# Design review: a nanobody against a mycobacterial ANTAR domain-containing protein

Target, an ANTAR domain-containing protein from Mycobacteriaceae, possibly a single domain of it: MTGMIDEGMEVAIPDLHLAQDKARLGDLDDAVASAWTAMHDSLSSGRCFWTGIATSVLVEALMQRGSEQDLDEAQTAIDRLASAPTEPGFVLNAITVLRLRTLLA

Starting nanobody (VHH): QVQLVESGGGLVQPGGRLRLSCAASGFTFSNAVMQWYRQSPGTERELVAAIYSHGGMTDYGDSVKGRFTISRDNAKTTVYLEMNSLKPEDTATYYCSARYRRQQYWGRGTQVTVSS

Predicted complex (target, then binder):
């Protein structure tokens, strides 16, 4: 963990920002690797907020790299997010699933 | 001619253990996401577990988390499901599935029955 600012818990999973930065720069292998690390940490947190963000980061990195394996993994990660239980009234992940399915279609 | 052949199902008492195997052929196994689903009569198939090709990442349905373990052996092109602490509600047909090159493939299923 880096020394981080507590801004809504997103700084507790620093590989999310790293993956997005690497993807923006075109370093796609590093972006995907960082996104998988962030996914592992988000699942360990048990928080559906972090899992939703990490899924979006991972899927977008995979789609940008775009191999057939990447697209299969992206589809599977979206399906996982769609099936994950959420608290009543928490709609952000459902919106994310719809967005990601549209992008992957 | 993707083939997925499940084995290891059977009748077991509550609290028991089973190990399911799925022998795969006809595709590049190491590139596929491998999964187990299950279905009871009158219900939709539900995801039990997935194992990605990347880094051994795994995912589990909430009802089996902590009791079931998915693993893969790429050299044997086989995926496994270790099932511990079995409960009557785990009774279902268990299907091996592969996601490969934007297609999803299914085995014929193996029956698991948990009953005294």
């Amino acid at each position: 963990m880096t020394g981080m600012i507590d801004e809504g818990m997103e700084v507790a999973i620093p590989d999310l920002h790293l993956a997005q930065d690497k993807a923006r720069l075109g370093d796609l292998d590093d972006a995907v690797a960082s996104a998988w690390t962030a996914m592992h940490d988000s699942l360990s947190s048990g928080r559906c907020f972090w899992t939703g963000i990490a899924t979006s980061v991972l899927v977008e990195a995979l789609m940008q790299r775009g191999s057939e394996q990447d697209l299969d993994e992206a589809q599977t990660a979206i399906d996982r997010l769609a099936s994950a239980p959420t608290e009543p009234g928490f709609v952000l992940n459902a919106i994310t699933v719809l967005r990601l399915r549209t992008l992957l279609a | 001619q993707v083939q997925l052949v499940e084995s290891g199902g059977g009748l077991v008492q509550p609290g028991g253990r089973l190990r399911l195997s799925c022998a795969a052929s006809g595709f590049t196994f190491s590139n596929a996401v491998m999964q187990w689903y299950r279905q009871s009569p009158g219900t939709e198939r539900e995801l039990v577990a997935a194992i990605y090709s990347h880094g051994g990442m795994t995912d589990y349905g909430d009802s089996v988390k902590g009791r079931f373990t998915i693993s893969r052996d790429n050299a044997k092109t086989t995926v496994y499901l270790e099932m511990n602490s079995l409960k009557p509600e785990d009774t279902a047909t268990y299907y091996c599935s592969a996601r490969y090159r934007r297609q999803q493939y299914w085995g014929r299923g193996t029956q698991v029955t948990v009953s005294s």

The site is mostly helical. Its core is an acidic stretch of the target carrying E68, D72, E73 and D79, with T76 among them, R80 at one end and W36 on a neighboring helix. All structures and binding outcomes here come from computation rather than experiment.

Numbering is sequential along each chain and follows no antibody scheme. Target residues are identified as such, and all others belong to the nanobody. Each variant is built on the best design so far and compared with it.

## The center of the site and target R80

D59A with R99D is predicted to impair binding severely. In the starting design, D59 in CDR2 forms a salt bridge with target R80, while R99 in CDR3 lies against target D72 and Q75, hydrogen-bonds to target T76 and pairs with target D79. The variant cannot be placed reliably. A carboxylate at 99 would plausibly be repelled by the acidic helix, though losing D59 may also contribute.

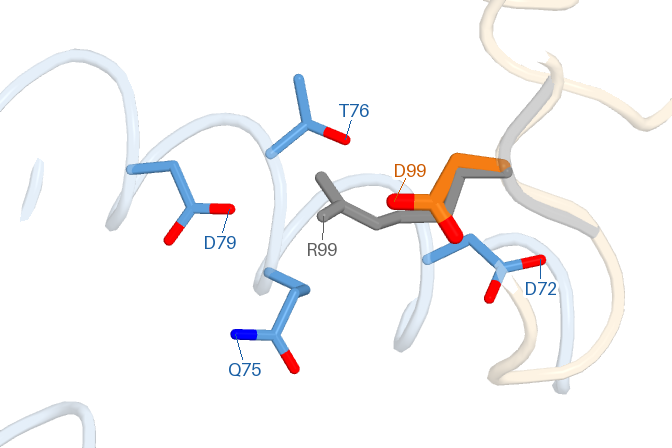
R99D overlaid on the earlier design's pose near target D72, Q75, T76 and D79, with the old side chain gray, the new one orange and target residues blue. In every panel, a dashed line is a polar contact in that particular model; some don't hold up in repeat predictions, and the text doesn't count them.

V33L with Q103L also underperforms badly in silico. V33 in CDR1 nestles against target D72, E73 and T76, whereas Q103 in CDR3 makes no lasting contact. No dependable complex emerges. Leucine may be too long for the space at 33, but neither substitution is tested alone.

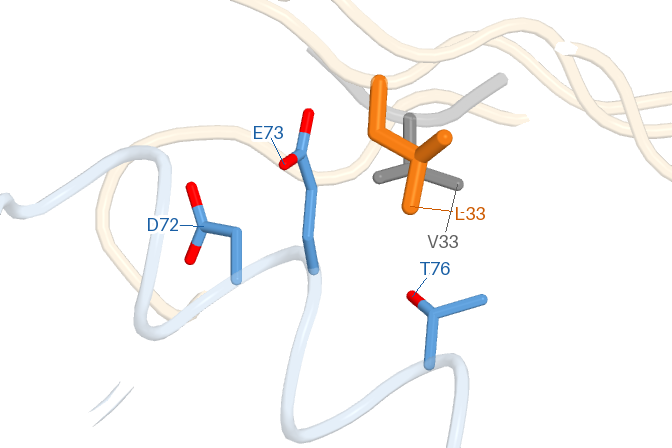
V33L beside target D72, E73 and T76.

D59Y with R99Q gives a poorer predicted binder. Y59 leaves target R80 for a hydrophobic patch of target W36, M39 and L43. Q99 hydrogen-bonds to target D72, and nanobody Q35 gains a hydrogen bond to target T76. These additions apparently fail to offset the lost salt bridges with target D79 and R80.

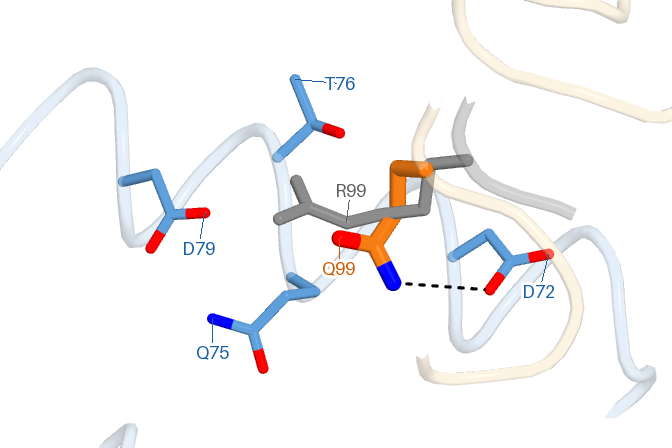
R99Q with target D72, Q75, T76 and D79.

## The rim of the site

S30E with N31D, both in CDR1, leaves predicted binding about the same. Position 30 stays off the target, while D31 turns a glancing contact with target Q69 into a hydrogen bond. Elsewhere, D62 and the Y60 backbone engage target R80, but R101 loses its salt bridge with target E68. Gains and losses may cancel, and the pair is not kept.

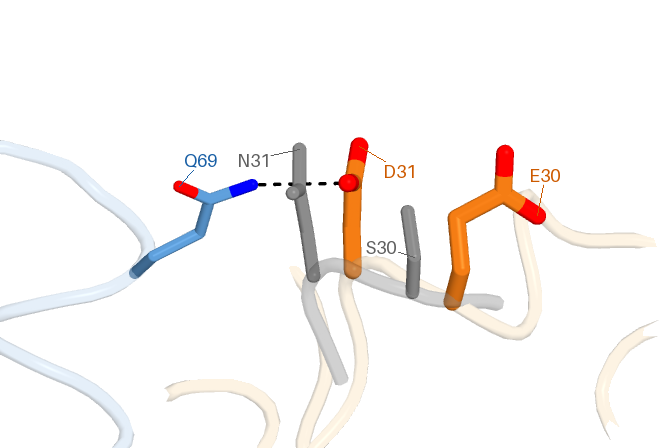
N31D and S30E near target Q69.

H54F with R101H is computed to be unfavorable. F54 in CDR2 retains the backbone hydrogen bond to target E73 and adds contact with target W36. H101 in CDR3 still touches target E68 and bonds through its backbone to target D72, but the salt bridge with target E68 disappears, as expected for a mostly neutral histidine. Either substitution could be responsible.

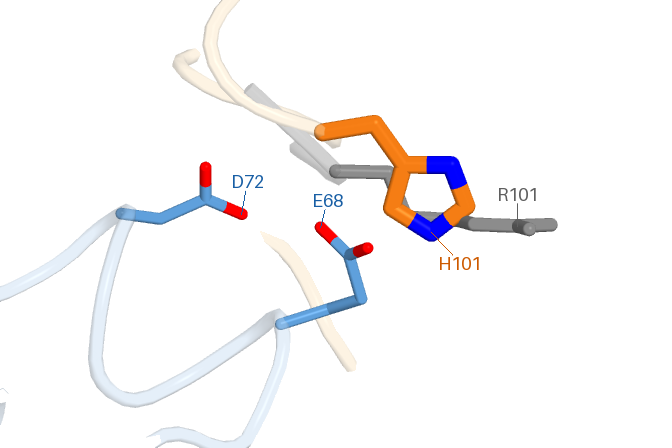
R101H beside target E68 and D72.

R102Y is expected to reduce affinity. Tyrosine preserves this CDR3 position's contact with target L71 and its backbone hydrogen bond to target D72, but lacks arginine's hydrogen bond to the backbone of target L104. D62 also slips off target P85. Arginine's reach and charge probably suit this acidic edge better than a ring does.

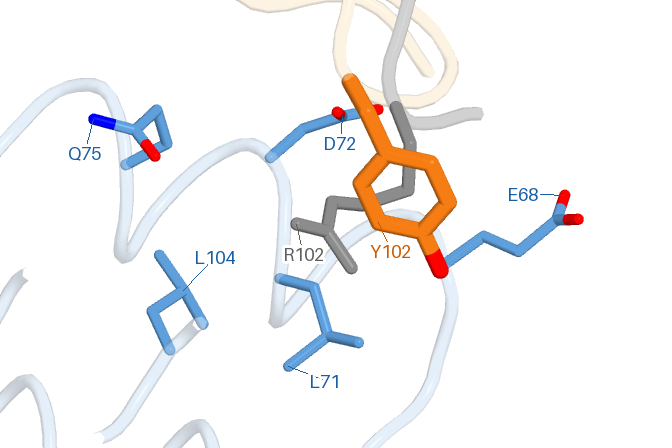
R102Y among target E68, L71, D72, Q75 and L104.

## CDR2 between target W36 and E73

Y52E with D59E is predicted to impair binding greatly. Y52 ordinarily rests against target W36, E73 and T76, and D59 pairs with target R80. The variant has no trustworthy binding geometry. Replacing a broad ring with an acid beside target E73 is a likely cause, although the longer side chain at 59 may matter too.

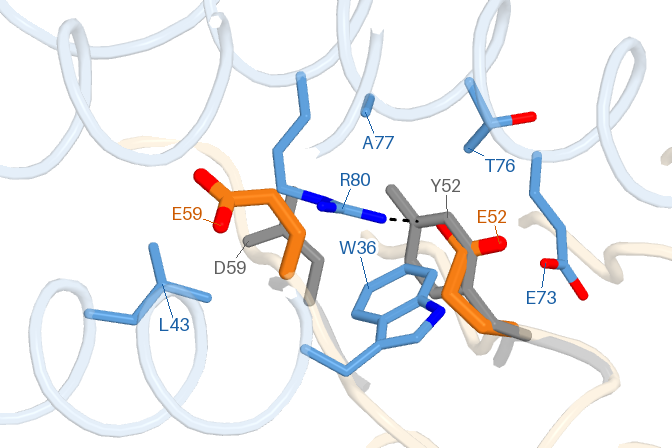
Y52E and D59E with target W36, L43, E73, T76, A77 and R80.

Y52R with H54V is a much poorer predicted binder. R52 still touches target W36 and forms a salt bridge with target E73, but gives up target T76. V54 loses the backbone hydrogen bond to target E73 and makes no stable contact. A complementary charge seems insufficient when the loop's fit is disturbed.

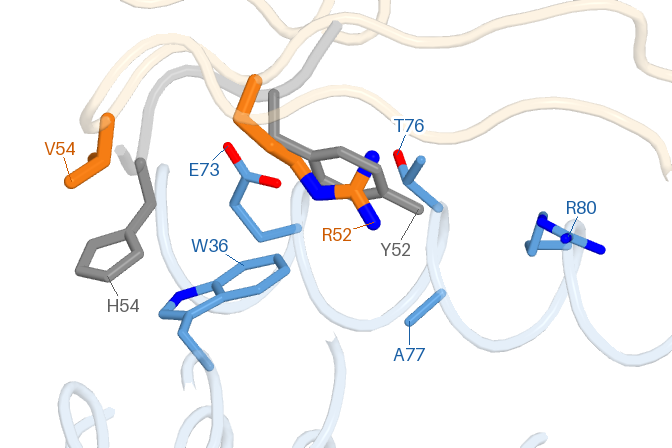
Y52R and H54V with target W36, E73, T76, A77 and R80.

Y52I with R101T is computed to be strongly unfavorable. The pair removes both the ring against target W36 and the charge paired with target E68. The resulting complex is too uncertain to interpret, but these short, branched side chains may simply fail to reach their partners.

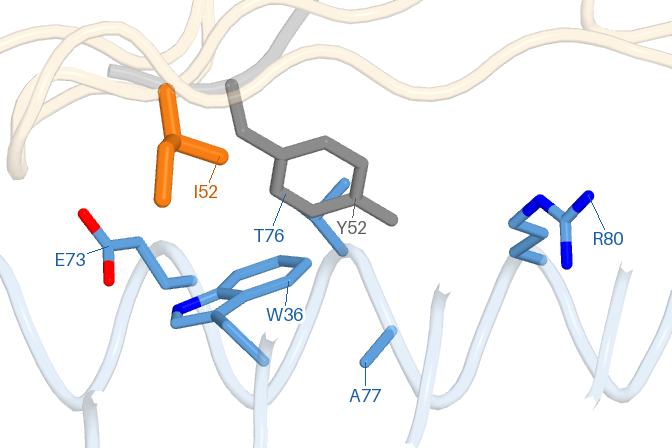
Y52I near target W36, E73, T76, A77 and R80.

## The loops along the acidic helix

V33N is predicted to improve binding and becomes the best design so far. Valine offers only nonpolar contact, whereas asparagine hydrogen-bonds to target T76 and the backbone of target D72 while still touching target E73. A compact side chain that satisfies these polar groups may explain the gain.

The surroundings adjust too. Y52 reaches target A77, D59 reaches target L43, and S53 loses its backbone bond to target E73. R99 exchanges its bonds with target T76 and D79 for a salt bridge with target D72.

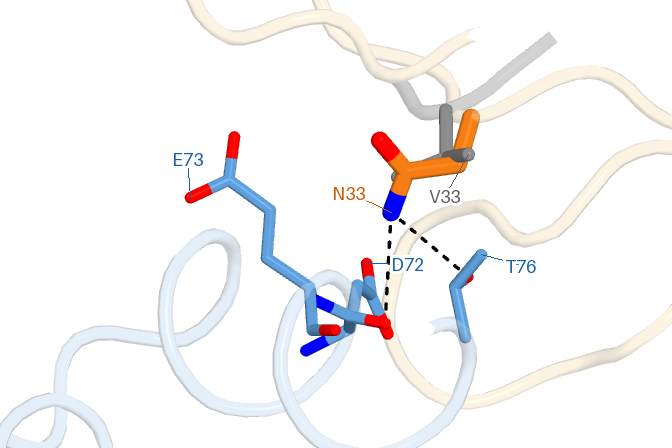
V33N beside target D72, E73 and T76.

R99K is expected to reduce affinity sharply. Arginine here lies along target Q75 and pairs with target D72, and the lysine variant finds no convincing placement. Since the charge is unchanged, the flat guanidinium group and its hydrogen-bonding geometry probably matter.

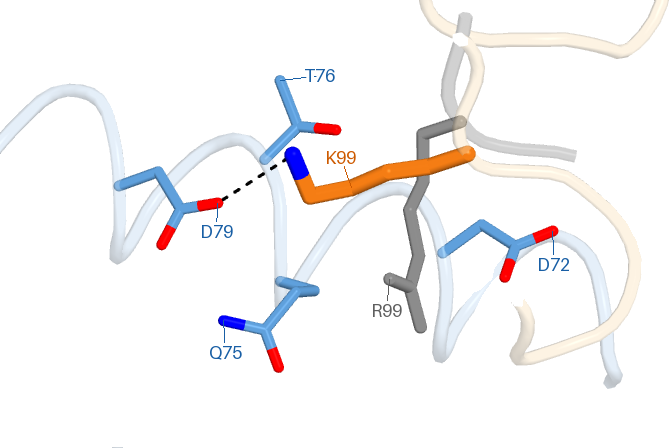
R99K with target D72, Q75, T76 and D79.

S53D with Y100T underperforms by a wide margin in silico. S53 in CDR2 hydrogen-bonds to target Q69 and E73, while Y100 in CDR3 only grazes target D72. The new contacts cannot be determined. Repulsion between D53 and target E73 is plausible, as is a role for Y100 in supporting its loop.

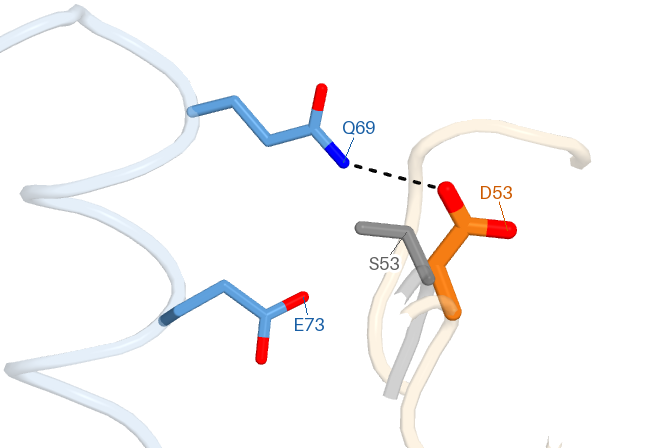
S53D near target Q69 and E73.

R99L with R101L is computed to be unfavorable. The leucines maintain contact with target E68, D72 and Q75, and the backbone bond from position 101 survives. However, their positions lose the salt bridges with target D72 and E68, and R102 leaves target E68. A new pairing of D62 with target R80 apparently does not compensate.

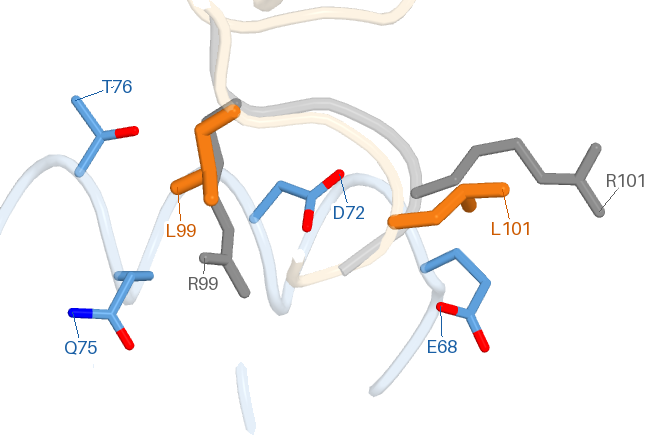
R99L and R101L along target E68, D72, Q75 and T76.

H54F alone is predicted to impair binding markedly. Both rings touch target W36, but in this background phenylalanine loses the backbone hydrogen bond to target E73. That bond survives in the earlier, also unfavorable, F54 variant, so histidine's smaller size or polarity may matter as well.

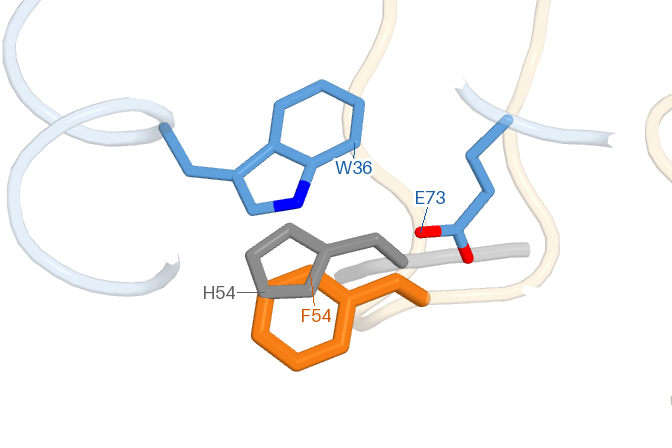
H54F beside target W36 and E73.

S53A is computed to be roughly neutral and is not carried forward. Alanine gives up serine's hydrogen bonds to target Q69 and E73 and only brushes those residues. The bonds seem to add little, perhaps because water can replace them.

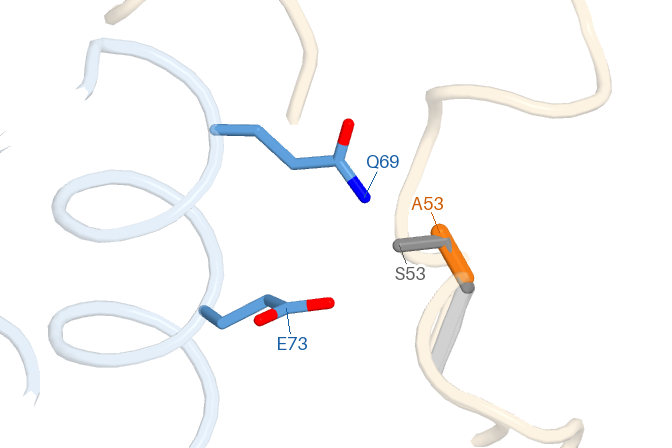
S53A near target Q69 and E73.

S53R with D59T outperforms the best design so far in silico, and both substitutions are kept. R53 lies against target Q69 and forms a salt bridge with target E73. T59 still touches target R80, without the salt bridge or the contact with target L43. R102 loses contact with target E68 and its salt bridge with target D72. Both substitutions make the nanobody more positive, which may suit this acidic site, but their contributions cannot be separated.

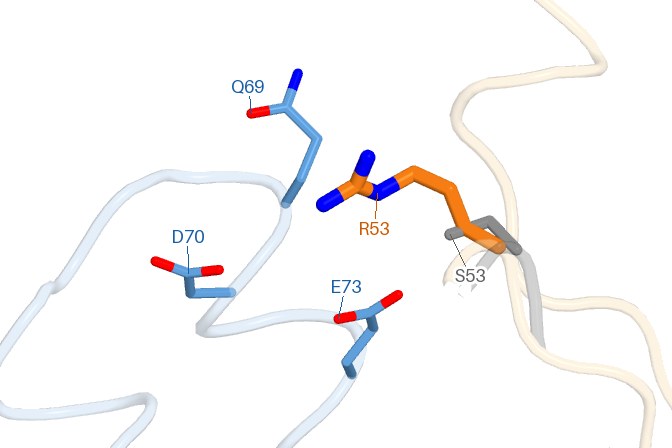
S53R with target Q69, D70 and E73.

R102K yields a far poorer predicted binder. Beforehand, R102 touches target L71 and bonds through its backbone to target D72; afterward, the complex cannot be modelled with confidence. Lysine could in principle make the same contacts, so they do not explain the size of the loss.

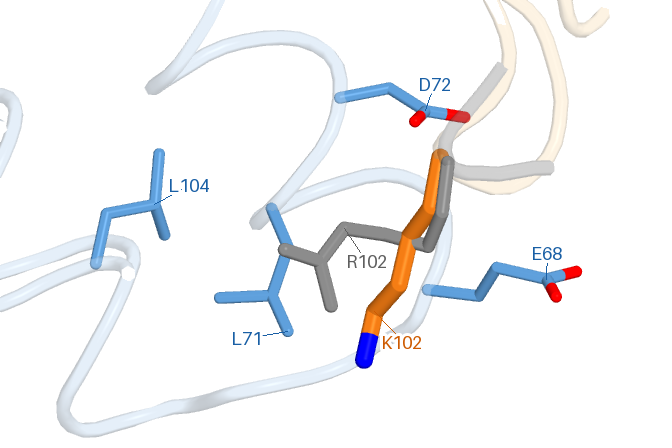
R102K overlaid on the earlier design's pose near target E68, L71, D72 and L104.

## CDR1 and CDR2 around target D72 and E73

N33P with R53A is expected to enhance affinity and becomes the best design so far. P33 sits against target D72 and T76 without asparagine's hydrogen bonds. A53 keeps contact with target Q69 and replaces the salt bridge to target E73 with a backbone hydrogen bond. R99 switches its salt bridge from target D72 back to target D79, and R102 regains its bond to the backbone of target L104. Compact side chains may let the loops seat more closely.

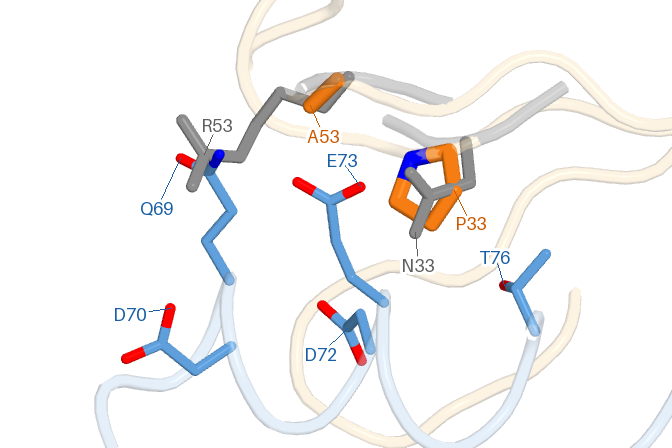
N33P and R53A with target Q69, D70, D72, E73 and T76.

P33N is computed to be strongly unfavorable, so proline stays. Asparagine recovers its hydrogen bonds to target D72 and T76, Y52 bonds to the backbone of target A77, and R99 pairs with target D72. Yet A53 loses its hold on target Q69 and E73, and M57 leaves target M39. This reversal isolates proline's benefit when alanine occupies 53. Its rigid ring may help position neighboring CDR2, an effect that would outweigh local hydrogen bonds.

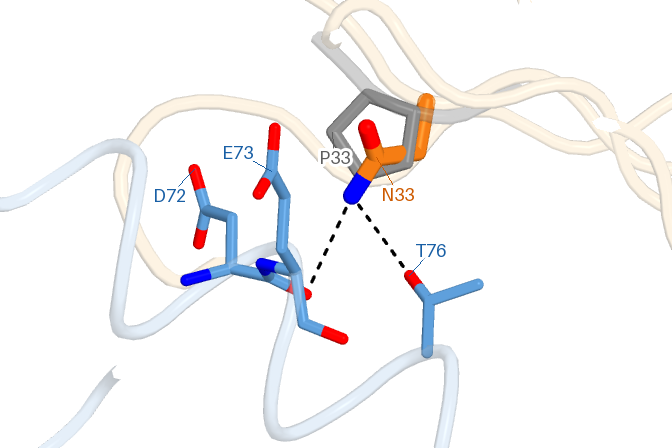
P33N beside target D72, E73 and T76.

## The whole interface

The best design overall carries V33P, S53A and D59T. It is a far better predicted binder than the starting nanobody, and its interface is modelled with confidence.

Final sequence: QVQLVESGGGLVQPGGRLRLSCAASGFTFSNAPMQWYRQSPGTERELVAAIYAHGGMTTYGDSVKGRFTISRDNAKTTVYLEMNSLKPEDTATYYCSARYRRQQYWGRGTQVTVSS

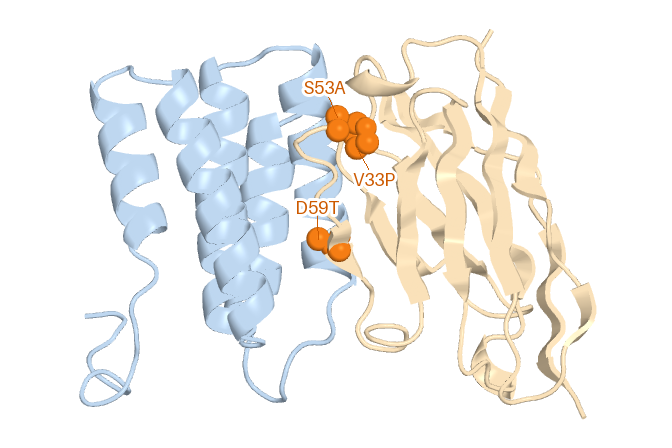
The final complex, with the target pale blue, the nanobody pale orange and the side chains that differ from the start as orange spheres.

The predictions favor a CDR3 that presents arginines to the acidic helix: R99 toward target D72 and D79, R101 toward target E68, and R102 toward target L71 and the backbone of target L104. Lysine does not stand in at 99 or 102. The case for R101 is less direct, since it changes only alongside other residues.

In CDR2, they favor aromatic Y52 and H54 against target W36, with M57 covering target W36, M39 and H40 and the backbone at 53 and 54 bonded to target E73. Position 53 accommodates serine, alanine or arginine depending on its neighbors, and position 59 need not be acidic. Framework residues L47, Y60 and D62 extend the interface across target R80, S83 and P85. At the center, position 33 favors a compact residue, with proline well ahead of asparagine alongside A53.

The predictions argue against phenylalanine at 54 and tyrosine at 102. On the weaker evidence of paired substitutions, they also discourage replacing Y52, placing leucine at 33, or introducing acids at 52, 53 or 99. Extra side-chain hydrogen bonds and salt bridges appear to be a poor trade when they cost CDR2 its close fit against target E73.